# Design review: a minibinder against a BrnT family toxin

Target, a BrnT family toxin from Hyphomicrobiales (possibly a single domain of it): MSFEAEQVFLNEPLLVAGDERHSGSERRFHALGHAGNGRRLHITFTLRYDARLIRVISARDMSRKERAVYDQQD

Starting binder, 84 residues: MSEESDYDLELTFIKDPDGGRFDIGILKSKKGKIRVFLYDKETEALIAMNFEEALEELRRMLEAGLISEEMVREFEELYRRLAQ

Structure prediction before any mutation:
């Protein structure tokens, strides 16, 4: 269960960026945030149904590079 | 039965009644915590804000003519309901 992924979208700070690499049919986004227990996560997601639904594709720990970006956006 | 498709988060939407550039997405946890997303349909950008930041930003956008009074009123009603 991706309970931690849901928490990322509800906690602060949360950084979101779009990814234009997938042509045409599906826009992907990346989120950097943390779960309620402080775990720092990178989430890949899409918006479905006229942007009414956040669909989580994957969740993982942040890389070193991502953590550096995240820590600067305080 | 994909693991990705089993975990979707639903946004409650406040849409621009005139079909304008921005819509406002609200995500609510079972414990009442609120996250606001400003969705820019032109650039397909999604900007996350907490509820207090969103209220201030939406009022500024109203003054700039980027959203309607109806959208702000609906958002403020939601805020009032959730602050209880």
């Amino acid at each position: 269960m991706s309970f931690e992924a849901e928490q990322v979208f509800l906690n602060e700070p949360l950084l979101v960026a779009g990814d234009e690499r997938h042509s045409g049919s599906e826009r992907r986004f990346h989120a950097l945030g943390h779960a309620g227990n402080g775990r720092r996560l990178h989430i890949t997601f899409t918006l479905r149904y006229d942007a009414r639904l956040i669909r989580v594709i994957s969740a993982r720990d942040m890389s070193r590079k991502e953590r550096a970006v995240y820590d600067q956006q305080d | 039965m994909s693991e990705e498709s089993d975990y979707d988060l639903e946004l409650t939407f406040i849409k621009d009644p005139d079909g304008g550039r921005f819509d406002i997405g609200i995500l609510k946890s079972k414990k009442g915590k609120i996250r606001v997303f400003l969705y820019d349909k032109e650039t397909e950008a999604l900007i996350a804000m907490n509820f207090e930041e969103a209220l201030e930003e939406l009022r500024r956008m109203l003054e700039a003519g980027l959203i309607s009074e109806e959208m702000v009123r609906e958002f403020e009603e939601l805020y009032r309901r959730l602050a209880q």

The site combined a strand edge with a largely hydrophobic face. In the starting model, binder Leu9 and Leu11 made backbone hydrogen bonds to target Ile54 and Arg52, while the binder's sheet covered target Phe9 and Leu10 on a helix, Leu14 in a loop, and Phe45 and Leu47 on a strand. Target Glu12, Arg27, Asp50 and Arg55 formed salt bridges with the binder.

All structures and outcomes here came from computation, and none from experiment. Each round applied its swaps to the current lead, the best design up to that point.

## Round 1: S29M + Y39Q

The predicted binding call for S29M + Y39Q was a loss. Binder Ser29 had rested against target Leu10, and binder Tyr39 against target Leu47 and Ala51. The variant could not be placed reliably on the target, so its contacts were unknown. Methionine may have crowded the helix, or glutamine may have covered the hydrophobic patch less well than a ring.

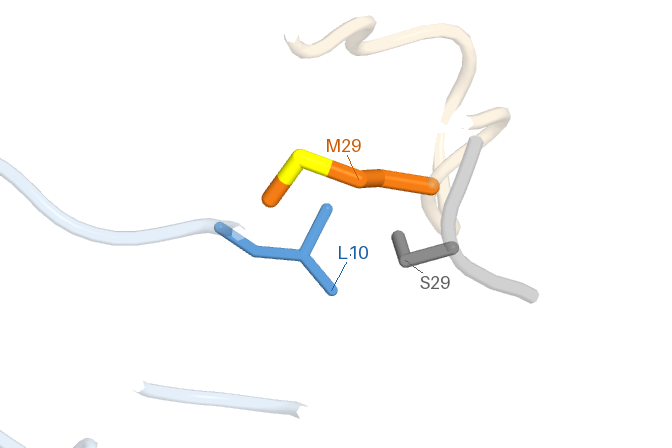
S29M near target Leu10, overlaid on the earlier pose, with the old side chain in gray, the new one in orange and the target in blue. Each close-up shows one of several predicted models, with close polar atoms joined by dashes; some don't hold up in repeat predictions, and the text doesn't count them.

## Round 2: D8N + L9S

Under D8N + L9S, interaction with the target was predicted to be disfavoured. In the binder's first strand, Asp8 had formed a salt bridge with target Arg55, and Leu9 had sat among target Glu6, Phe9 and Ile54. No dependable model of the new complex emerged. The swaps removed both a complementary charge and a hydrophobic side chain, and either could have mattered.

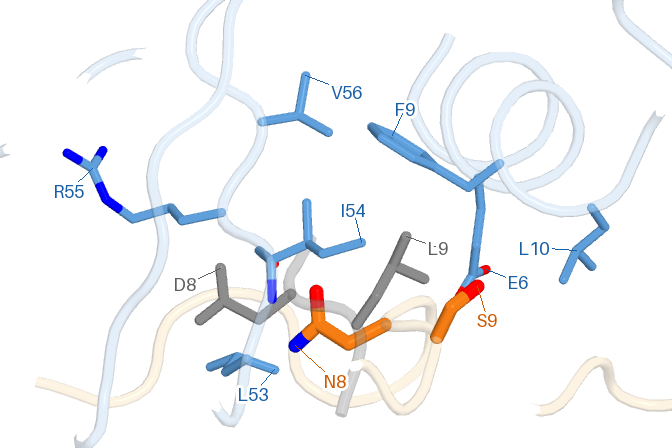
D8N + L9S with target Glu6, Phe9, Ile54 and Arg55.

## Round 3: D8E + Y39F

With D8E + Y39F, computed binding came out weaker than for the current lead. Glutamate kept the charge that had paired with target Arg55, and phenylalanine kept the ring that had met target Leu47 and Ala51. Even so, the variant's position on the target was uncertain, leaving no contacts to show whether the longer acid or the missing hydroxyl was responsible.

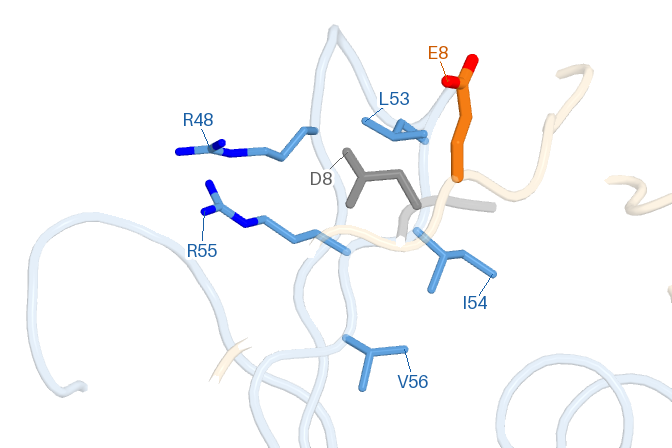
D8E with target Leu53, Ile54 and Arg55.

## Round 4: E44D + E53K

For E44D + E53K, the prediction was a loss of binding. Glu44, in the binder's fifth strand, had paired with target Arg27, whereas Glu53, in its first helix, had no lasting contact with the target. The variant found no convincing binding arrangement. Aspartate's shorter reach was one possible cause, and an indirect effect of the charge reversal was another.

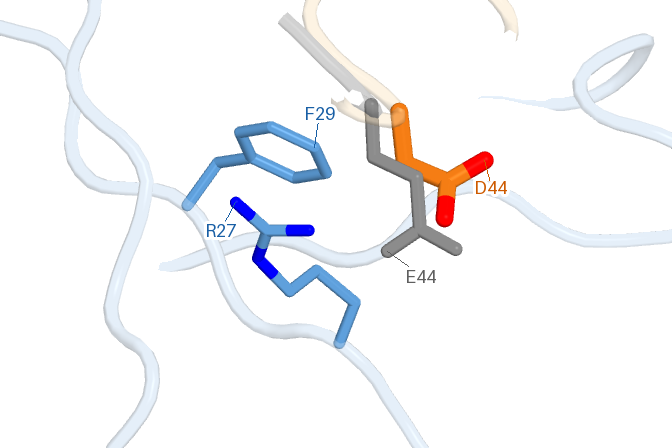
E44D overlaid on the earlier pose, beside target Arg27 and Phe29.

## Round 5: E4W + S29T + Y39Q

The E4W + S29T + Y39Q variant was expected to interact less favourably with the target. Binder Glu4 lay in a loop with no stable target partner, while the other swaps altered positions facing target Leu10, Leu47 and Ala51. The modelled complex was unreliable. Y39Q had now appeared in two losses, which suggested a role for the aromatic ring without isolating it. The starting design remained the current lead.

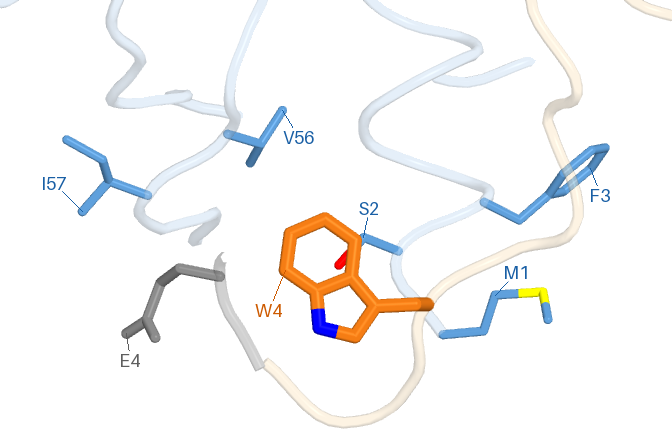
E4W overlaid on the earlier pose, near target Met1, Ser2, Phe3 and Val56.

## Round 6: D8E + K33R

With D8E + K33R, predicted binding came out stronger than for the current lead, and both swaps were carried forward. Binder Lys33, in the fourth strand, had simply leaned on target Leu10. Arginine kept that contact and added hydrogen bonds to the Leu10 backbone and to target Asn11. Binder Glu8 lay against target Leu53 and Arg55, without the earlier salt bridge in this model.

Arginine's guanidinium group offers several hydrogen-bond donors, which plausibly suited the end of the target helix, although neither swap was tested alone.

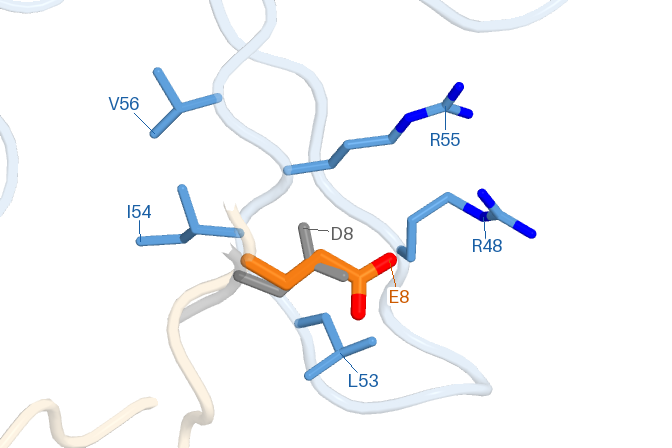
D8E with target Arg48, Leu53 and Arg55.

## Round 7: D6P + E44G + I47Q

The computed binding call for D6P + E44G + I47Q was a gain, and this variant became the current lead. Proline gave up the salt bridge from binder Asp6 to target Arg55. Binder Glu44 had made a backbone hydrogen bond to target Arg27, whereas glycine only grazed Arg27 and Phe29. Binder position 47 had no consistent target contact before or after.

Elsewhere, binder Phe37 and Tyr39 gained contact with target Phe9 and Asp50 respectively, but binder Arg33 lost its bond to the target backbone, and binder Asp23 came close to the similarly charged Asp50. These contacts did not explain the gain.

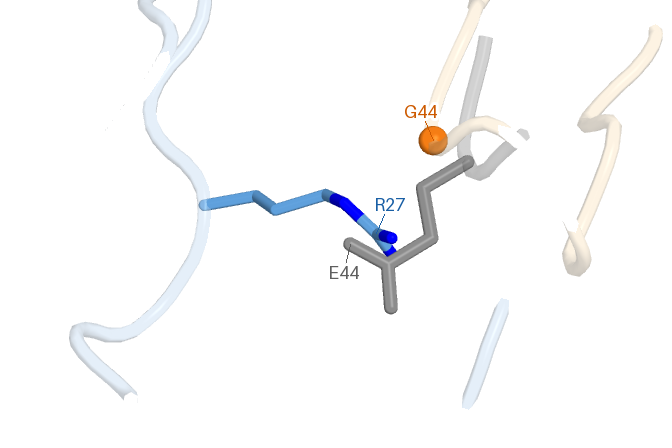
E44G beside target Arg27.

## Round 8: L9F + F51Y + E52K

Under L9F + F51Y + E52K, interaction was predicted to be strongly disfavoured. The binder's new Phe9 retained leucine's contacts and also reached target Ala5. Binder positions 51 and 52, in the first helix, engaged the target in neither design. Binder Arg35 came off target Phe9 and binder Tyr39 off target Asp50, although binder Lys15 gained a salt bridge to Asp50. Nothing here clearly accounted for so large a loss, and the helix swaps may have acted indirectly.

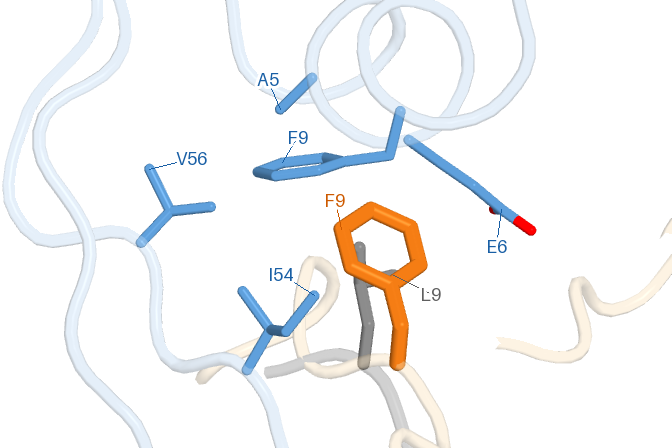
L9F among target Ala5, Glu6, Phe9, Ile54 and Val56.

## Round 9: Y7G + L9F + E10P + F13A

With Y7G + L9F + E10P + F13A, modelled binding came out stronger, and all four swaps entered the current lead. Binder Phe9 now reached target Ser2, Ala5 and Val56 as well as Glu6, Phe9 and Ile54. Binder Gly7 gave up tyrosine's contact with Ser2 but preserved the backbone hydrogen bond to Val56. Binder Pro10 settled against target Leu53, which glutamate had only brushed, and binder Ala13 kept target Arg52 while losing Ala51.

Removing the tyrosine may have let the new ring fit more fully between the target's helix and strand. The contrast with round 8 showed that L9F could not be judged apart from the swaps accompanying it.

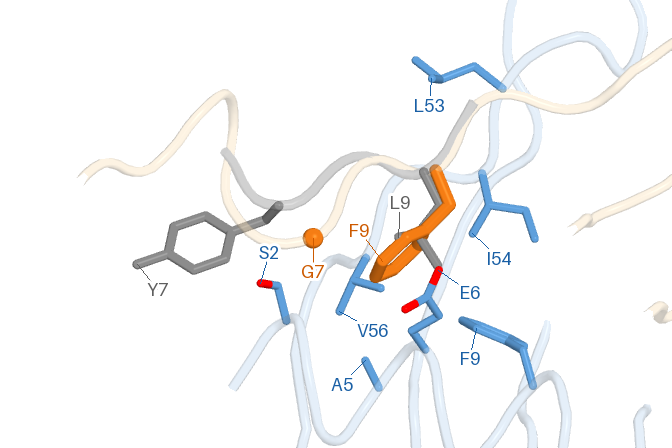
Y7G + L9F with target Ser2, Ala5, Phe9, Ile54 and Val56.

## Round 10: F9W + L11W + K15Q + A48N

The predicted call for F9W + L11W + K15Q + A48N was a large loss of binding. Binder Phe9 and Leu11 had both lain against target Ile54, binder Lys15 had bonded to the backbone of target Asp50, and binder Ala48 had touched target Leu14. No trustworthy placement was obtained. Two tryptophans may have been too bulky for the strand pairing, and asparagine put a polar group at a position that had faced a leucine.

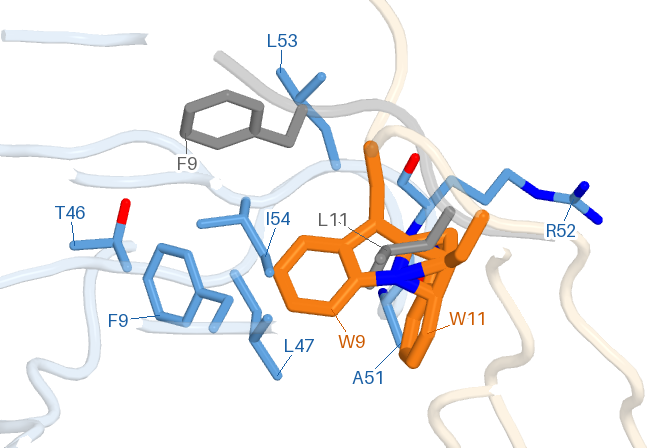
F9W + L11W overlaid on the earlier pose, with target Phe9, Leu47, Arg52 and Ile54.

## Round 11: D23I + G25S

Under D23I + G25S, interaction was predicted to be favoured, and both swaps were kept. These positions in the binder's third strand had scarcely reached the target's Asp50–Ala51 loop. Ile23 now lay against both loop residues, and Ser25 hydrogen-bonded to the Ala51 backbone. Binder Lys15 switched from the backbone of Asp50 to a salt bridge with its side chain, while binder Leu27 lost contact with target Phe9.

Removing an acid near Asp50 and fitting the loop more closely probably helped, though the contributions could not be separated.

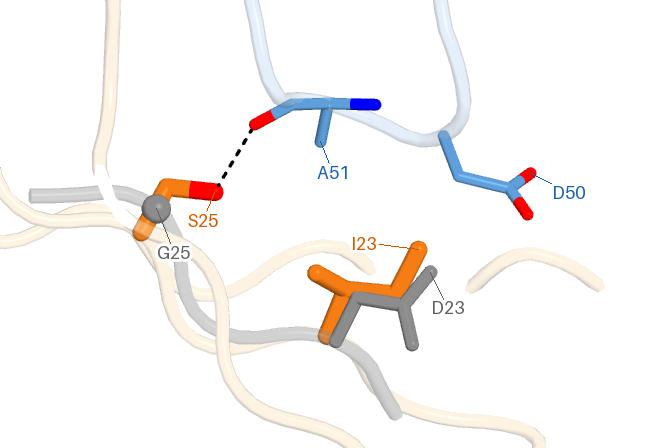
D23I + G25S beside target Asp50 and Ala51.

## Round 12: P6V + F9V + L11V

With P6V + F9V + L11V, predicted binding came out far weaker than for the current lead. Binder Val9 retained target Glu6 and Ile54 but no longer reached target Ser2, Ala5, Phe9 or Val56. Binder Val11 lost target Leu53, and binder position 6 remained marginal. The backbone hydrogen bonds at positions 9 and 11 survived, suggesting that strand pairing could not compensate for side chains too short to fill the site.

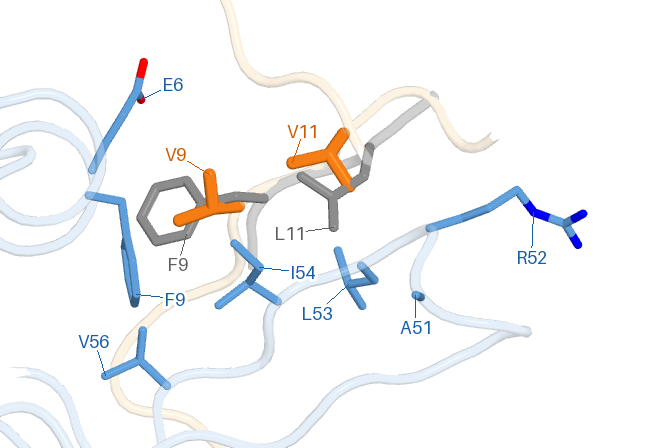
F9V + L11V with target Glu6, Phe9, Arg52, Leu53 and Ile54.

## Round 13: E8Y + F9L + L46M

For E8Y + F9L + L46M, the computed result was a large loss of binding. Binder Tyr8 still lay against target Leu53 and Arg55 but lacked the salt bridge that Glu8 made to Arg55 in the current lead. Binder Leu9 fell short of target Ser2, Ala5 and Val56. Binder Met46 met the same target residues as leucine had: Val16, Phe29, Phe45 and Leu47. The lost charge pair and the smaller side chain at position 9 therefore seemed the likelier causes.

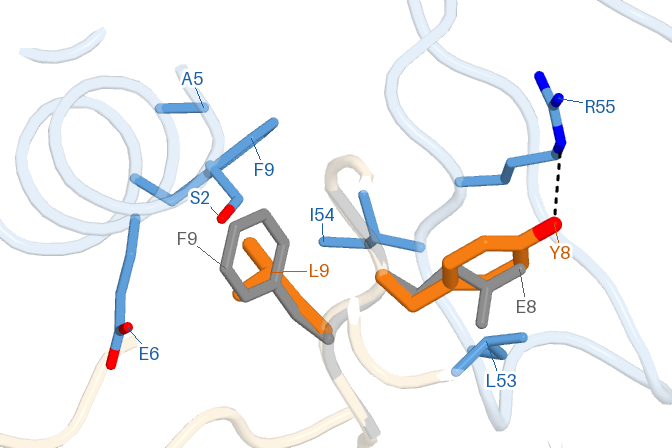
E8Y + F9L with target Ser2, Ala5, Phe9, Leu53 and Arg55.

## Round 14: E3P + E53Q

Under E3P + E53Q, interaction was predicted to be essentially unaffected, and the current lead was retained. Neither binder position, one in the N-terminal loop and one in the first helix, held a persistent target contact before or after. That was consistent with the neutral result.

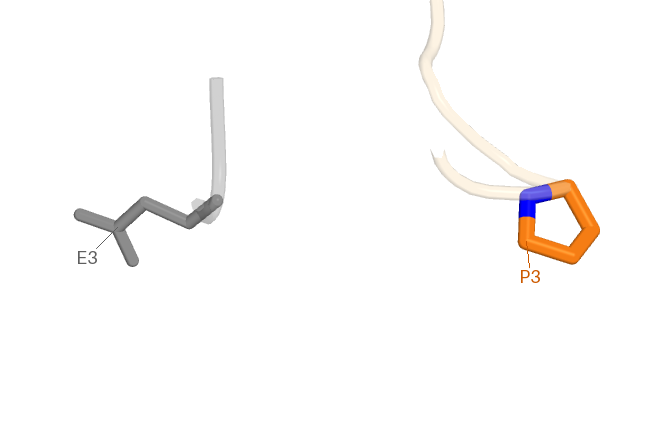
E3P, with the old binder overlaid on the new pose and no target residue near enough to draw.

## Round 15: F9L + P10E + I23G

With F9L + P10E + I23G, computed binding came out much weaker than for the current lead. Binder Leu9 again missed target Ser2, Ala5 and Val56. Binder Glu10 only skimmed target Arg52 and Leu53, and binder Gly23 lost hold of the target's Asp50–Ala51 loop. Each swap reduced nonpolar contact, so the loss may have been cumulative.

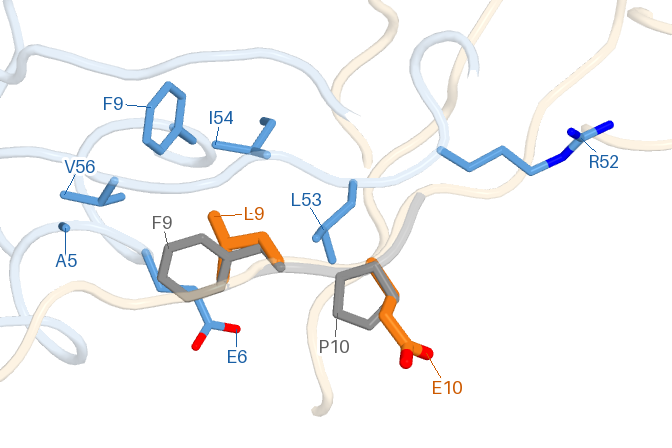
F9L + P10E with target Ala5, Phe9, Arg52, Leu53 and Val56.

## Round 16: F9D + A13R + K15A + L27E

The predicted binding call for F9D + A13R + K15A + L27E was a large loss. The complex could not be modelled with confidence, but the old contacts suggested several problems. Acids replaced binder Phe9 and Leu27, which had covered hydrophobic target residues including Phe9 and Leu10. Binder Arg13 brought a positive charge to a position facing target Arg52, and binder Ala15 could not form lysine's salt bridge with target Asp50.

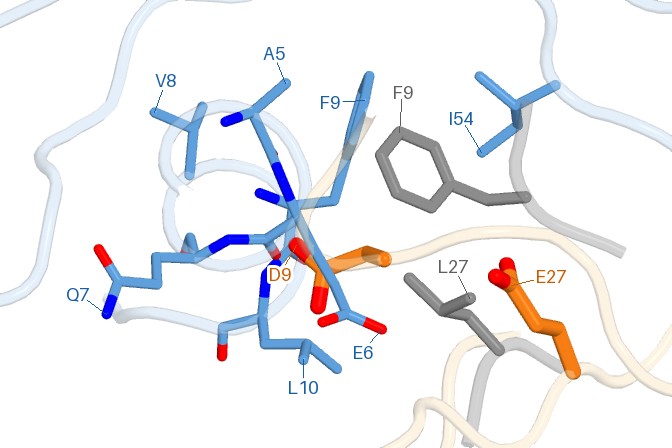
F9D + L27E overlaid on the earlier pose, with target Glu6, Phe9, Leu10 and Ile54.

## The resulting design

The best design was the one from round 11, with a confidently modelled interface and predicted binding far better than at the start. It carried D6P + Y7G + D8E + L9F + E10P + F13A + D23I + G25S + K33R + E44G + I47Q.

Final binder: MSEESPGEFPLTAIKDPDGGRFIISILKSKKGRIRVFLYDKETGALQAMNFEEALEELRRMLEAGLISEEMVREFEELYRRLAQ

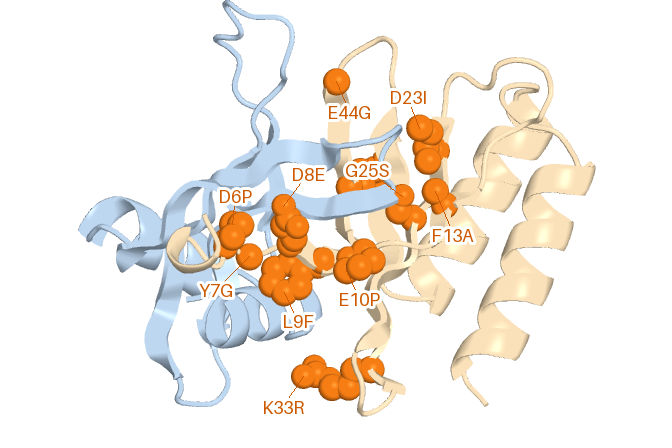
The whole final complex, with the target in pale blue, the binder in pale orange and side chains that differ from the start as orange spheres.

## What this target wanted from a binder

The predictions favoured backbone pairing from binder positions 7, 9 and 11 to target Val56, Ile54 and Arg52, supported by well-fitted hydrophobic side chains. The best combination had binder Phe9 between the target's helix and strand, together with Gly7, Pro10 and Leu11. Across the binder's sheet, Leu27, Phe37, Tyr39, Leu46 and Ala48 supplied nonpolar or aromatic cover for the target's hydrophobic face.

Around that core, the models favoured complementary polar groups: an acid at binder position 8 for target Arg55, lysines at 15 and 41 for target Asp50, and arginines at 33 and 35 for the target's Phe9–Glu12 stretch. The target's Asp50–Ala51 loop was best matched by a hydrophobic residue at binder position 23 and a small hydrogen-bond donor at 25.

The predictions disfavoured variants that replaced binder Phe9 with a smaller, charged or bulkier residue, resized Leu11, replaced Tyr39 or put acids against the hydrophobic face. Because every swap was made alongside others, these preferences were better supported as combinations than as rules for single positions.